The target is an Hpt domain protein from Planctomycetota.

Target sequence: MNSAVAAKRVLVSQLLAEDADMRDIVEEFVAGLDARVAELRAAYDRLDWDNLAMFAHRLKGAGGSYGYPDIGRIGAALEADFRVRRGDNFGAAIAELDELVRAARAGLSVR

Starting nanobody, numbered sequentially along the chain: DVQLQASGGGSVQAGGSLRLSCVASQNVFEDFLTGWYRQVPGSQRERVALIFEKHISVAGSVEGRFTISRDNAKNSIYLQMNNLKPEDSAVYYCRARGIVTYWGQGTQVTVSS

The predicted pose of the binder on its target:
Amino acid sequence: MNSAVAAKRVLVSQLLAEDADMRDIVEEFVAGLDARVAELRAAYDRLDWDNLAMFAHRLKGAGGSYGYPDIGRIGAALEADFRVRRGDNFGAAIAELDELVRAARAGLSVR
Amino acid sequence: DVQLQASGGGSVQAGGSLRLSCVASQNVFEDFLTGWYRQVPGSQRERVALIFEKHISVAGSVEGRFTISRDNAKNSIYLQMNNLKPEDSAVYYCRARGIVTYWGQGTQVTVSS
């Protein structure tokens, strides 16, 4: 995986920046991102295009909703591919998503 | 593109009730952070109530008086507003937050004392 760990990327939620009262739900979303990545991987191993499209759609919505548009954009790109049964970019997309998950966690430590 | 259509506003005396509706052109309310904002002229839009997944968040100024709900079969969210006060007078907007934010056109609520 080509990681941007050397860049020490930090992503601060736009929703949290907009409204500090949303911190608990943003933290819950970020804590759940590993599980969302795992469900995409498992569905991809089965070539389950319908669940892949649904999971990607939900990631698109949740990423944007919780203030992580870059995560949402990966979900959107994956959804578009999965709806036409394409998966050529899955590996690269998951590698980038893993990086963004780490960056989102780092962003929660920034007040 | 997602289109949101808000309705149900109107004039009511203090103590009264109104129910706002927001219908989406696509099923966005199940998977997106959605809800209601309001704006008085000259002020920023303020959060009223949000719903997403199992979370409901209601602004303190309307807690106990306003209830948000969702009907995914009708691609709709609702705001039940009870015990209305003059300070609740505003244009109410529904919103769906995703990568891009979509706003409804707004519906005027006017509460007279």

Every structure and binding effect described here is computed rather than measured.

The first candidate puts valine in place of the nanobody's Phe52, aspartate in place of Glu53 and glutamate in place of Arg97. On the target, Phe52 rests against Ala62, Ser65 and Tyr66, Glu53 pairs with Arg36, and Arg97 pairs with Glu18 while contacting Leu15 and Ser65. Is this variant a stronger binder?

Result: No, it is predicted to be far weaker, with no reliable pose. Charge reversal near target Glu18 may contribute. The starting design remains the template, the best so far.

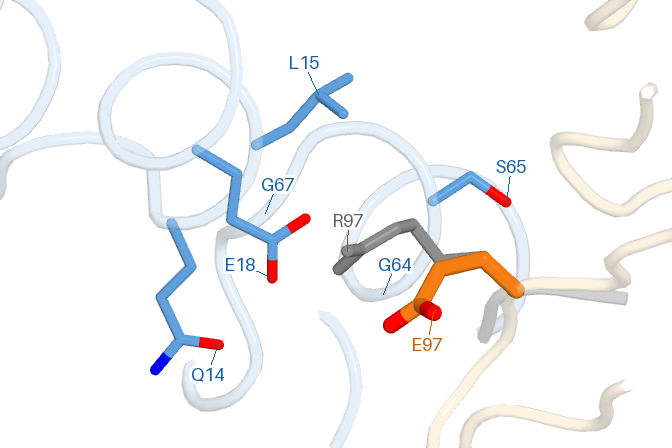
Glutamate replacing Arg97 near target Glu18 and Ser65, with old side chains gray, new ones orange and target residues blue. The close-ups each come from a single predicted structure, whose polar contacts are dashed; a bond that most other predictions lack is treated as absent in the text.

How is binding affected by valine in place of Arg97 and aspartate in place of Ile99, which lies against target Gly72 and Arg73?

Result: Negatively, in the prediction. Val97 keeps a backbone hydrogen bond to target Ser65 but loses the salt bridge and packing, while Asp99 makes no lasting contact. Both side chains may be too short.

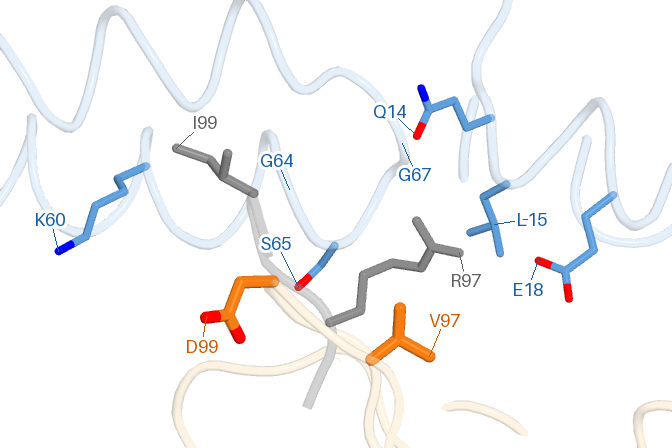
Val97 and Asp99 with target Glu18, Lys60 and Ser65.

Take glutamine in place of Asp31, threonine in place of Phe32 and methionine in place of Glu53. The originals respectively hydrogen-bond to target His57, graze Ser65 and pair with Arg36. Is the effect on affinity enhancing, neutral or detrimental?

Result: Strongly detrimental, as modelled. No dependable pose emerges, perhaps because two polar anchors change together.

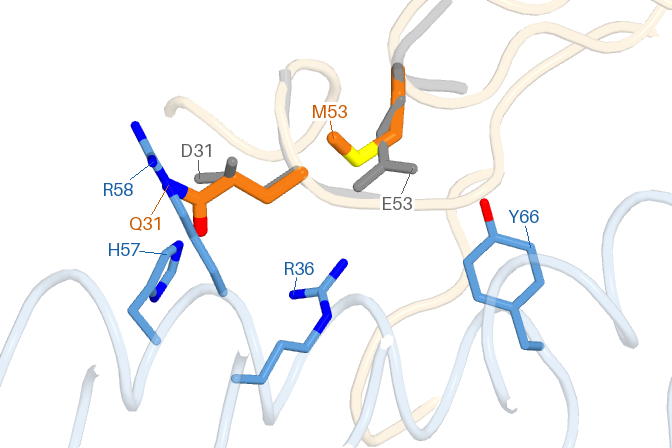
Gln31 and Met53, laid onto the template's pose, with target His57 and Arg36.

What happens to predicted affinity with tyrosine in place of Arg97, the partner of target Glu18, and aspartate in place of Gly98, which brushes target Gly64 and Ser65?

Result: It falls. The placement is uncertain, so contacts cannot explain why.

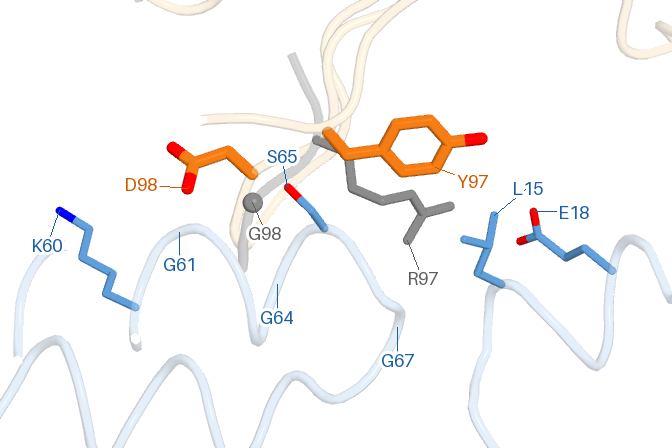
Tyr97 and Asp98 with target Glu18, Gly64 and Ser65.

Consider isoleucine in place of Phe52, beside target Ala62, Ser65 and Tyr66, and leucine in place of Arg95, which also pairs with target Glu18. Does the association become less stable?

Result: No, it is predicted to become much more stable, and this candidate becomes the template. Ile52 packs against target Ile25, Ser65 and Tyr66, while Leu95 has no steady partner. The nanobody's Leu33, Glu53 and Ser57 gain contacts with target Leu15, Tyr66 and Met22, respectively. A smaller hydrophobic residue at 52 may let the surfaces settle closer, though neither swap is tested alone.

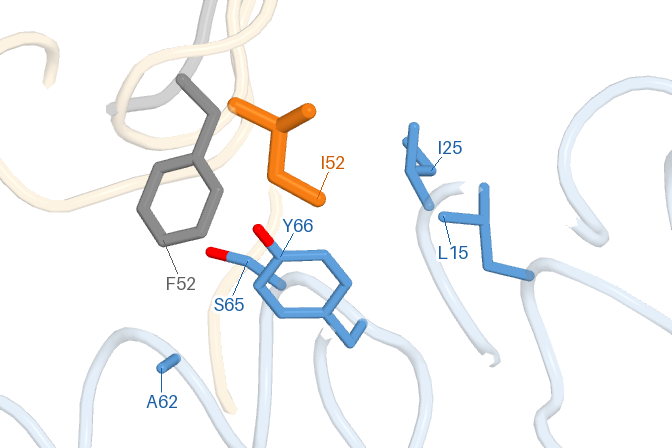
Isoleucine replacing Phe52 beside target Ile25, Ser65 and Tyr66.

Next come arginine in place of the unengaged Leu95, lysine in place of Arg97 and glutamate in place of Gly98. Arg97 pairs with target Glu18, and both it and Gly98 touch Gly64 and Ser65. Is this a stronger binder?

Result: Yes, it is predicted to be stronger and becomes the template. Arg95 recovers its salt bridge to target Glu18, and Lys97 hydrogen-bonds to the target's Gly64 backbone and Ser65. Glu98 skims target Lys60 and Gly61, and Ile99 gains target Pro69. Giving the two positive residues separate partners may suit this CDR3 loop.

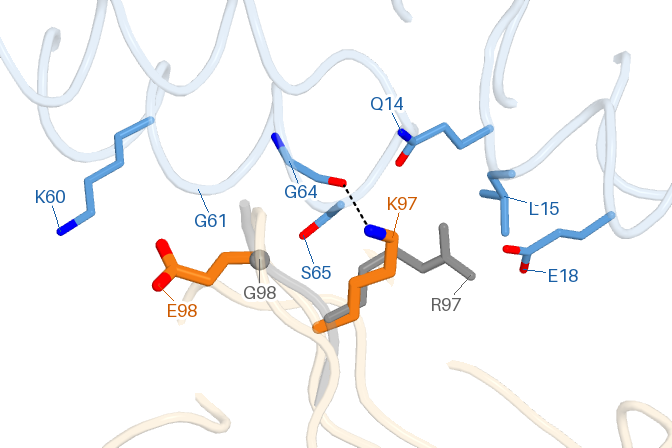
Lys97 and Glu98 with target Lys60, Gly61, Gly64 and Ser65.

How is binding affected by tyrosine in place of Arg95, paired with target Glu18, and glutamine in place of Lys97, bonded to target Gly64 and Ser65?

Result: Very negatively, by prediction. Tyr95 finds no partner, and Gln97 keeps only the Ser65 bond. The nanobody's Arg47 also loses target Asp21 and Met22. Removing two positive charges near an acidic patch is a plausible cause.

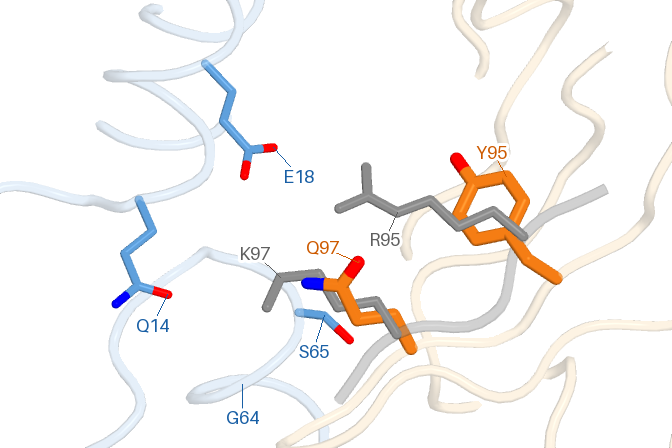
Tyr95 and Gln97 with target Glu18, Gly64 and Ser65.

Take isoleucine in place of Leu33, which contacts target Leu15 and Ser65, and phenylalanine in place of Leu50, which grazes target Met22. Is the effect enhancing, neutral or detrimental?

Result: The computed effect is strongly detrimental. Ile33 keeps its contacts and Phe50 packs against Met22, but Lys97 loses target Gly64 and Ile99 loses target Pro69. The altered shapes may shift CDR3.

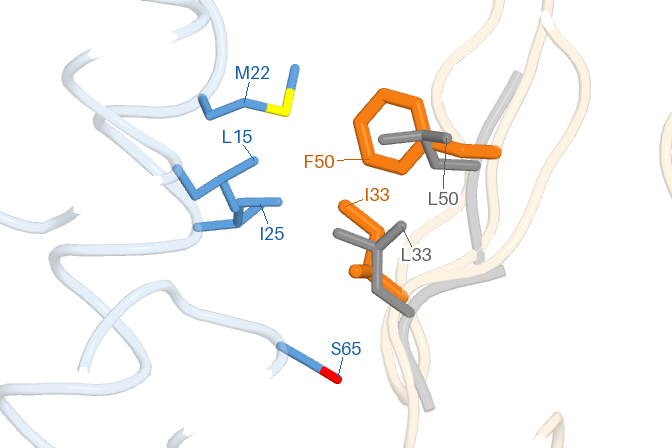
Ile33 and Phe50 with target Leu15, Met22 and Ser65.

How does predicted affinity change with serine in place of Leu33, against target Leu15 and Ser65, and tyrosine in place of Glu98, lightly touching target Lys60 and its neighbours?

Result: It drops. Tyr98 packs against target Lys60 and Gly61, but Ser33 loses Leu15 and Lys97 loses target Gly64. The added packing apparently cannot offset these losses.

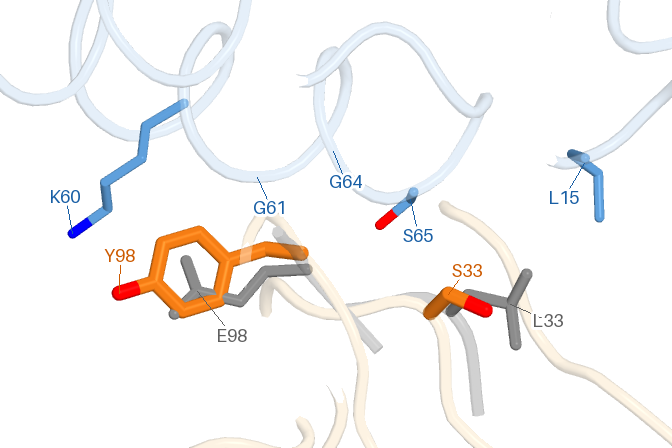
Ser33 and Tyr98 with target Leu15, Lys60 and Gly61.

Consider threonine in place of Phe32, proline in place of Ile52 and glutamate in place of Lys97. On the target, Phe32 brushes Ser65, Ile52 meets Ile25 and Tyr66, and Lys97 bonds to Gly64 and Ser65. Does the association become less stable?

Result: Yes, far less stable in the model, with no trustworthy pose. Proline could distort CDR2, and glutamate could be repelled by target Glu18.

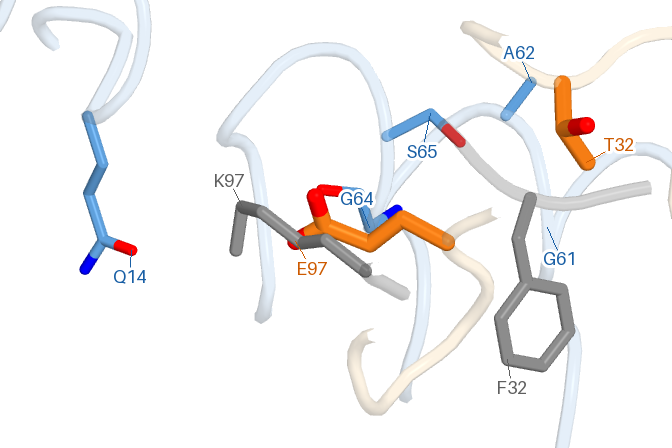
Thr32 and Glu97 with target Gln14, Gly64 and Ser65.

Is binding stronger with valine in place of Glu53, which bonds to target Arg36 and Tyr66, and asparagine in place of Glu98, which skims target Lys60?

Result: No, it is predicted to be much weaker. Val53 only packs against Tyr66, and Asn98 just brushes target Gly64 and Ser65. Although the nanobody's His55 gains a hydrogen bond to Tyr66, the lost salt bridge probably matters more.

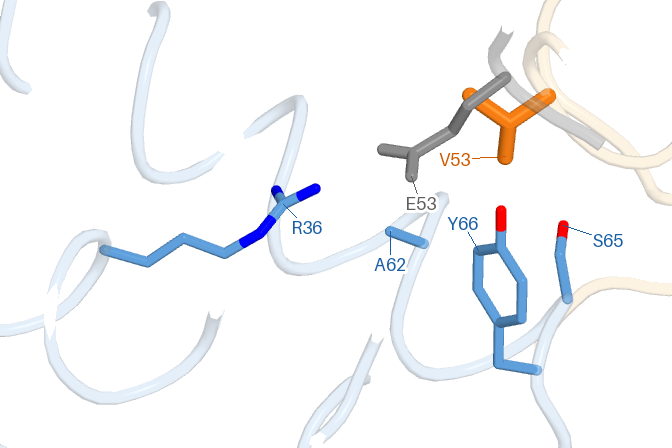
Valine replacing Glu53 near target Arg36 and Tyr66.

How is binding affected by arginine in place of both Leu50 and Ile52, plus aspartate in place of Glu98? Leu50 grazes target Met22, Ile52 meets target Ile25 and Tyr66, and Glu98 skims target Lys60.

Result: Very negatively, as computed, and no convincing pose forms. Two long, charged side chains probably fit poorly against this hydrophobic patch.

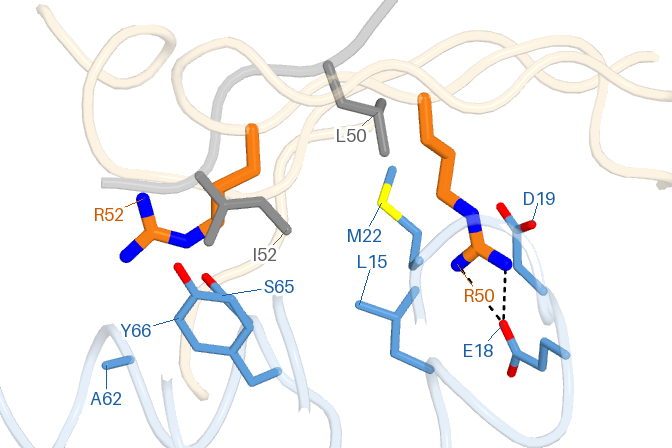
Arg50 and Arg52 with target Leu15, Met22 and Tyr66.

Take serine in place of Asp31, glutamine in place of Leu33 and phenylalanine in place of Glu53. The originals hold target His57, Leu15 and Ser65, and Arg36 and Tyr66, respectively. Is the effect enhancing, neutral or detrimental?

Result: Strongly detrimental, in the prediction. Ser31 and Gln33 bond to target Ser65, and Phe53 packs against target Ala62 and Tyr66. However, His57, Leu15 and Arg36 lose these partners, and Lys97 loses both hydrogen bonds. The new contacts seem poor substitutes.

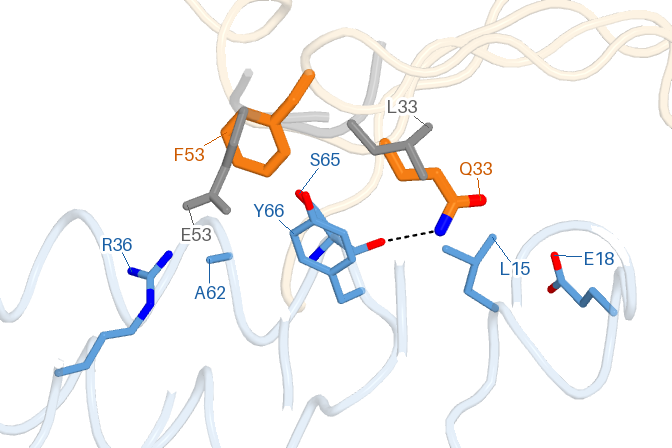
Gln33 and Phe53 with target Leu15, Arg36, Ser65 and Tyr66.

What happens to predicted affinity with valine in place of Ile52, arginine in place of Ser57 and tyrosine in place of Lys97? On the target, Ile52 meets Ile25 and Tyr66, Ser57 touches Met22, and Lys97 bonds to Gly64 and Ser65.

Result: It falls. Val52 preserves the packing and Arg57 adds a salt bridge to target Asp24, but Tyr97 merely leans on Gly64. Asp31 loses its bond to target His57, and Ile99 loses target Pro69 and Gly72, which may outweigh the gain.

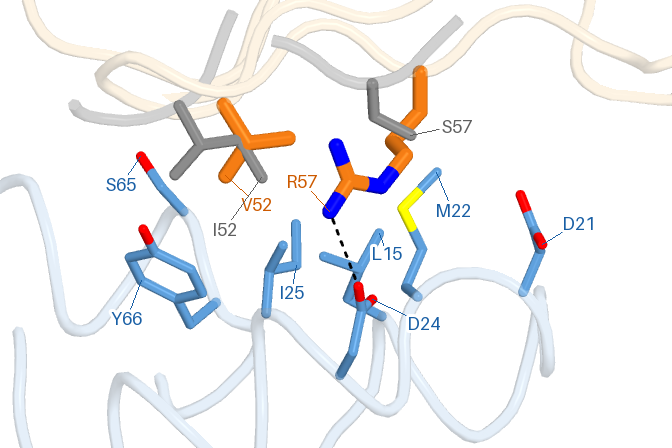
Val52 and Arg57 with target Met22, Asp24, Ile25 and Tyr66.

Consider valine in place of Thr34, which has no steady target contact, and lysine in place of His55, which touches target Ile25 and hydrogen-bonds to Glu28. Does the association become less stable?

Result: No, it is predicted to become more stable, making this the template. Lys55 forms a salt bridge with Glu28, plausibly because lysine is more reliably charged than histidine. Val34 stays clear of the target but could help indirectly.

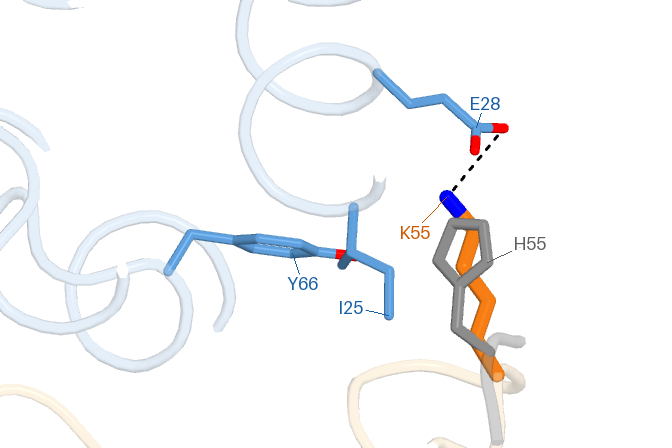
Lysine replacing His55 near target Ile25 and Glu28.

Is binding stronger with isoleucine in place of Lys97 and aspartate in place of Glu98? In this template, Lys97 bonds to target Gln14, Gly64 and Ser65, while Glu98 packs against target Lys60 and Gly61.

Result: No, it is predicted to be weaker. Ile97 only packs against Ser65, and Asp98 makes glancing contact. Lost hydrogen bonds and shorter reach are likely reasons.

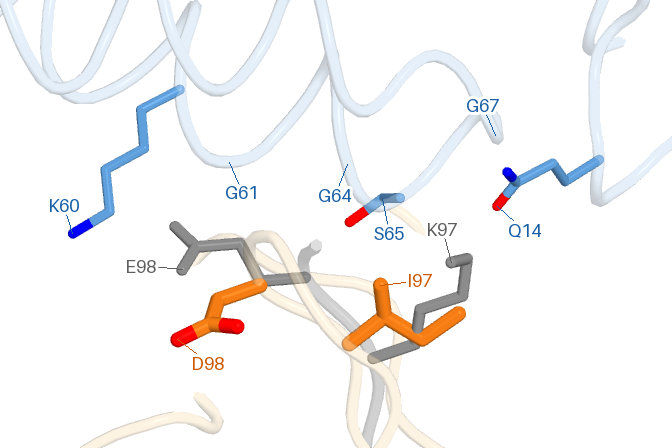
Ile97 and Asp98 with target Gln14, Lys60 and Ser65.

How is binding affected by threonine in place of Lys97, glycine in place of Glu98 and aspartate in place of Ile99? The originals engage target Gln14, Gly64 and Ser65; Lys60 and Gly61; and Pro69, Gly72 and Arg73, respectively.

Result: Negatively, as modelled. Thr97 and Gly98 only brush the surface, and Asp99 has no steady contact, suggesting that the loop loses much of its grip.

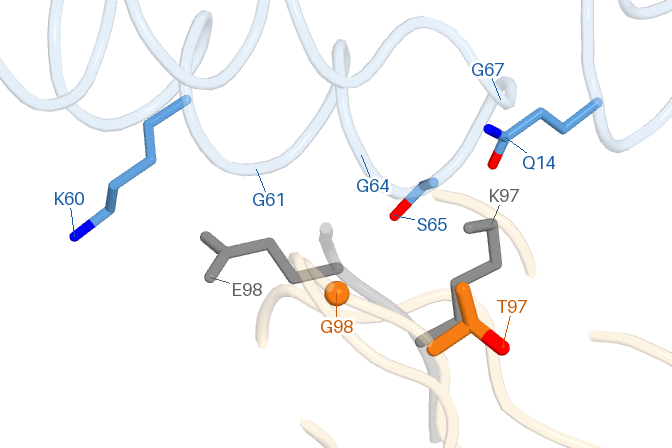
Thr97 and Gly98 with target Gln14, Lys60, Gly64 and Ser65.

The best design carries Val34, Ile52, Lys55, Lys97 and Glu98, with Arg95 restored. It is predicted to bind far better than the starting nanobody, with a confidently modelled interface.

Final sequence: DVQLQASGGGSVQAGGSLRLSCVASQNVFEDFLVGWYRQVPGSQRERVALIIEKKISVAGSVEGRFTISRDNAKNSIYLQMNNLKPEDSAVYYCRAKEIVTYWGQGTQVTVSS

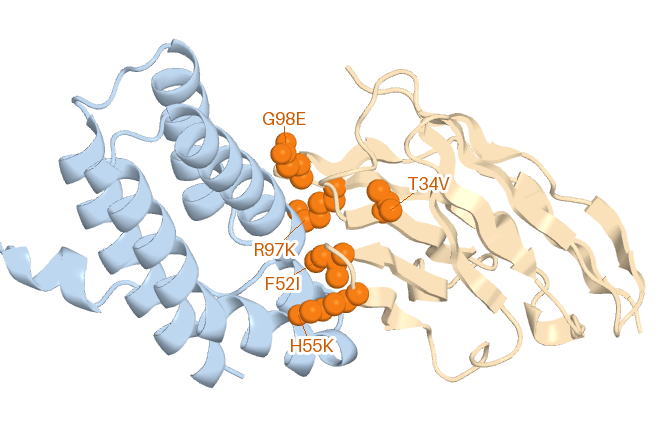
The final complex, with the target pale blue, the nanobody pale orange and changed side chains as orange spheres.

Because swaps always come in groups, individual preferences remain inferences. The predictions favor a hydrophobic centre of moderate bulk: nanobody Leu33, Leu50 and Ile52 against target Leu15, Met22, Ser65 and Tyr66. Around it, they favor complementary charges, with Arg47 facing target Asp19 and Asp21, Glu53 facing Arg36, Lys55 facing Glu28 and Arg95 facing Glu18, though one improved candidate lacks that last pair. Asp31 adds a hydrogen bond to target His57.

In CDR3, they favor a long, positive side chain at 97, where lysine bonds to target Gln14 and the Gly64 backbone, followed by Glu98 against target Lys60 and Gly61 and a hydrophobic Ile99 against target Pro69, Gly72 and Arg73. They argue against neutral or acidic residues at 97, aspartate at 98 or 99, replacing Leu33 or Glu53, and adding bulk or charge to the hydrophobic centre.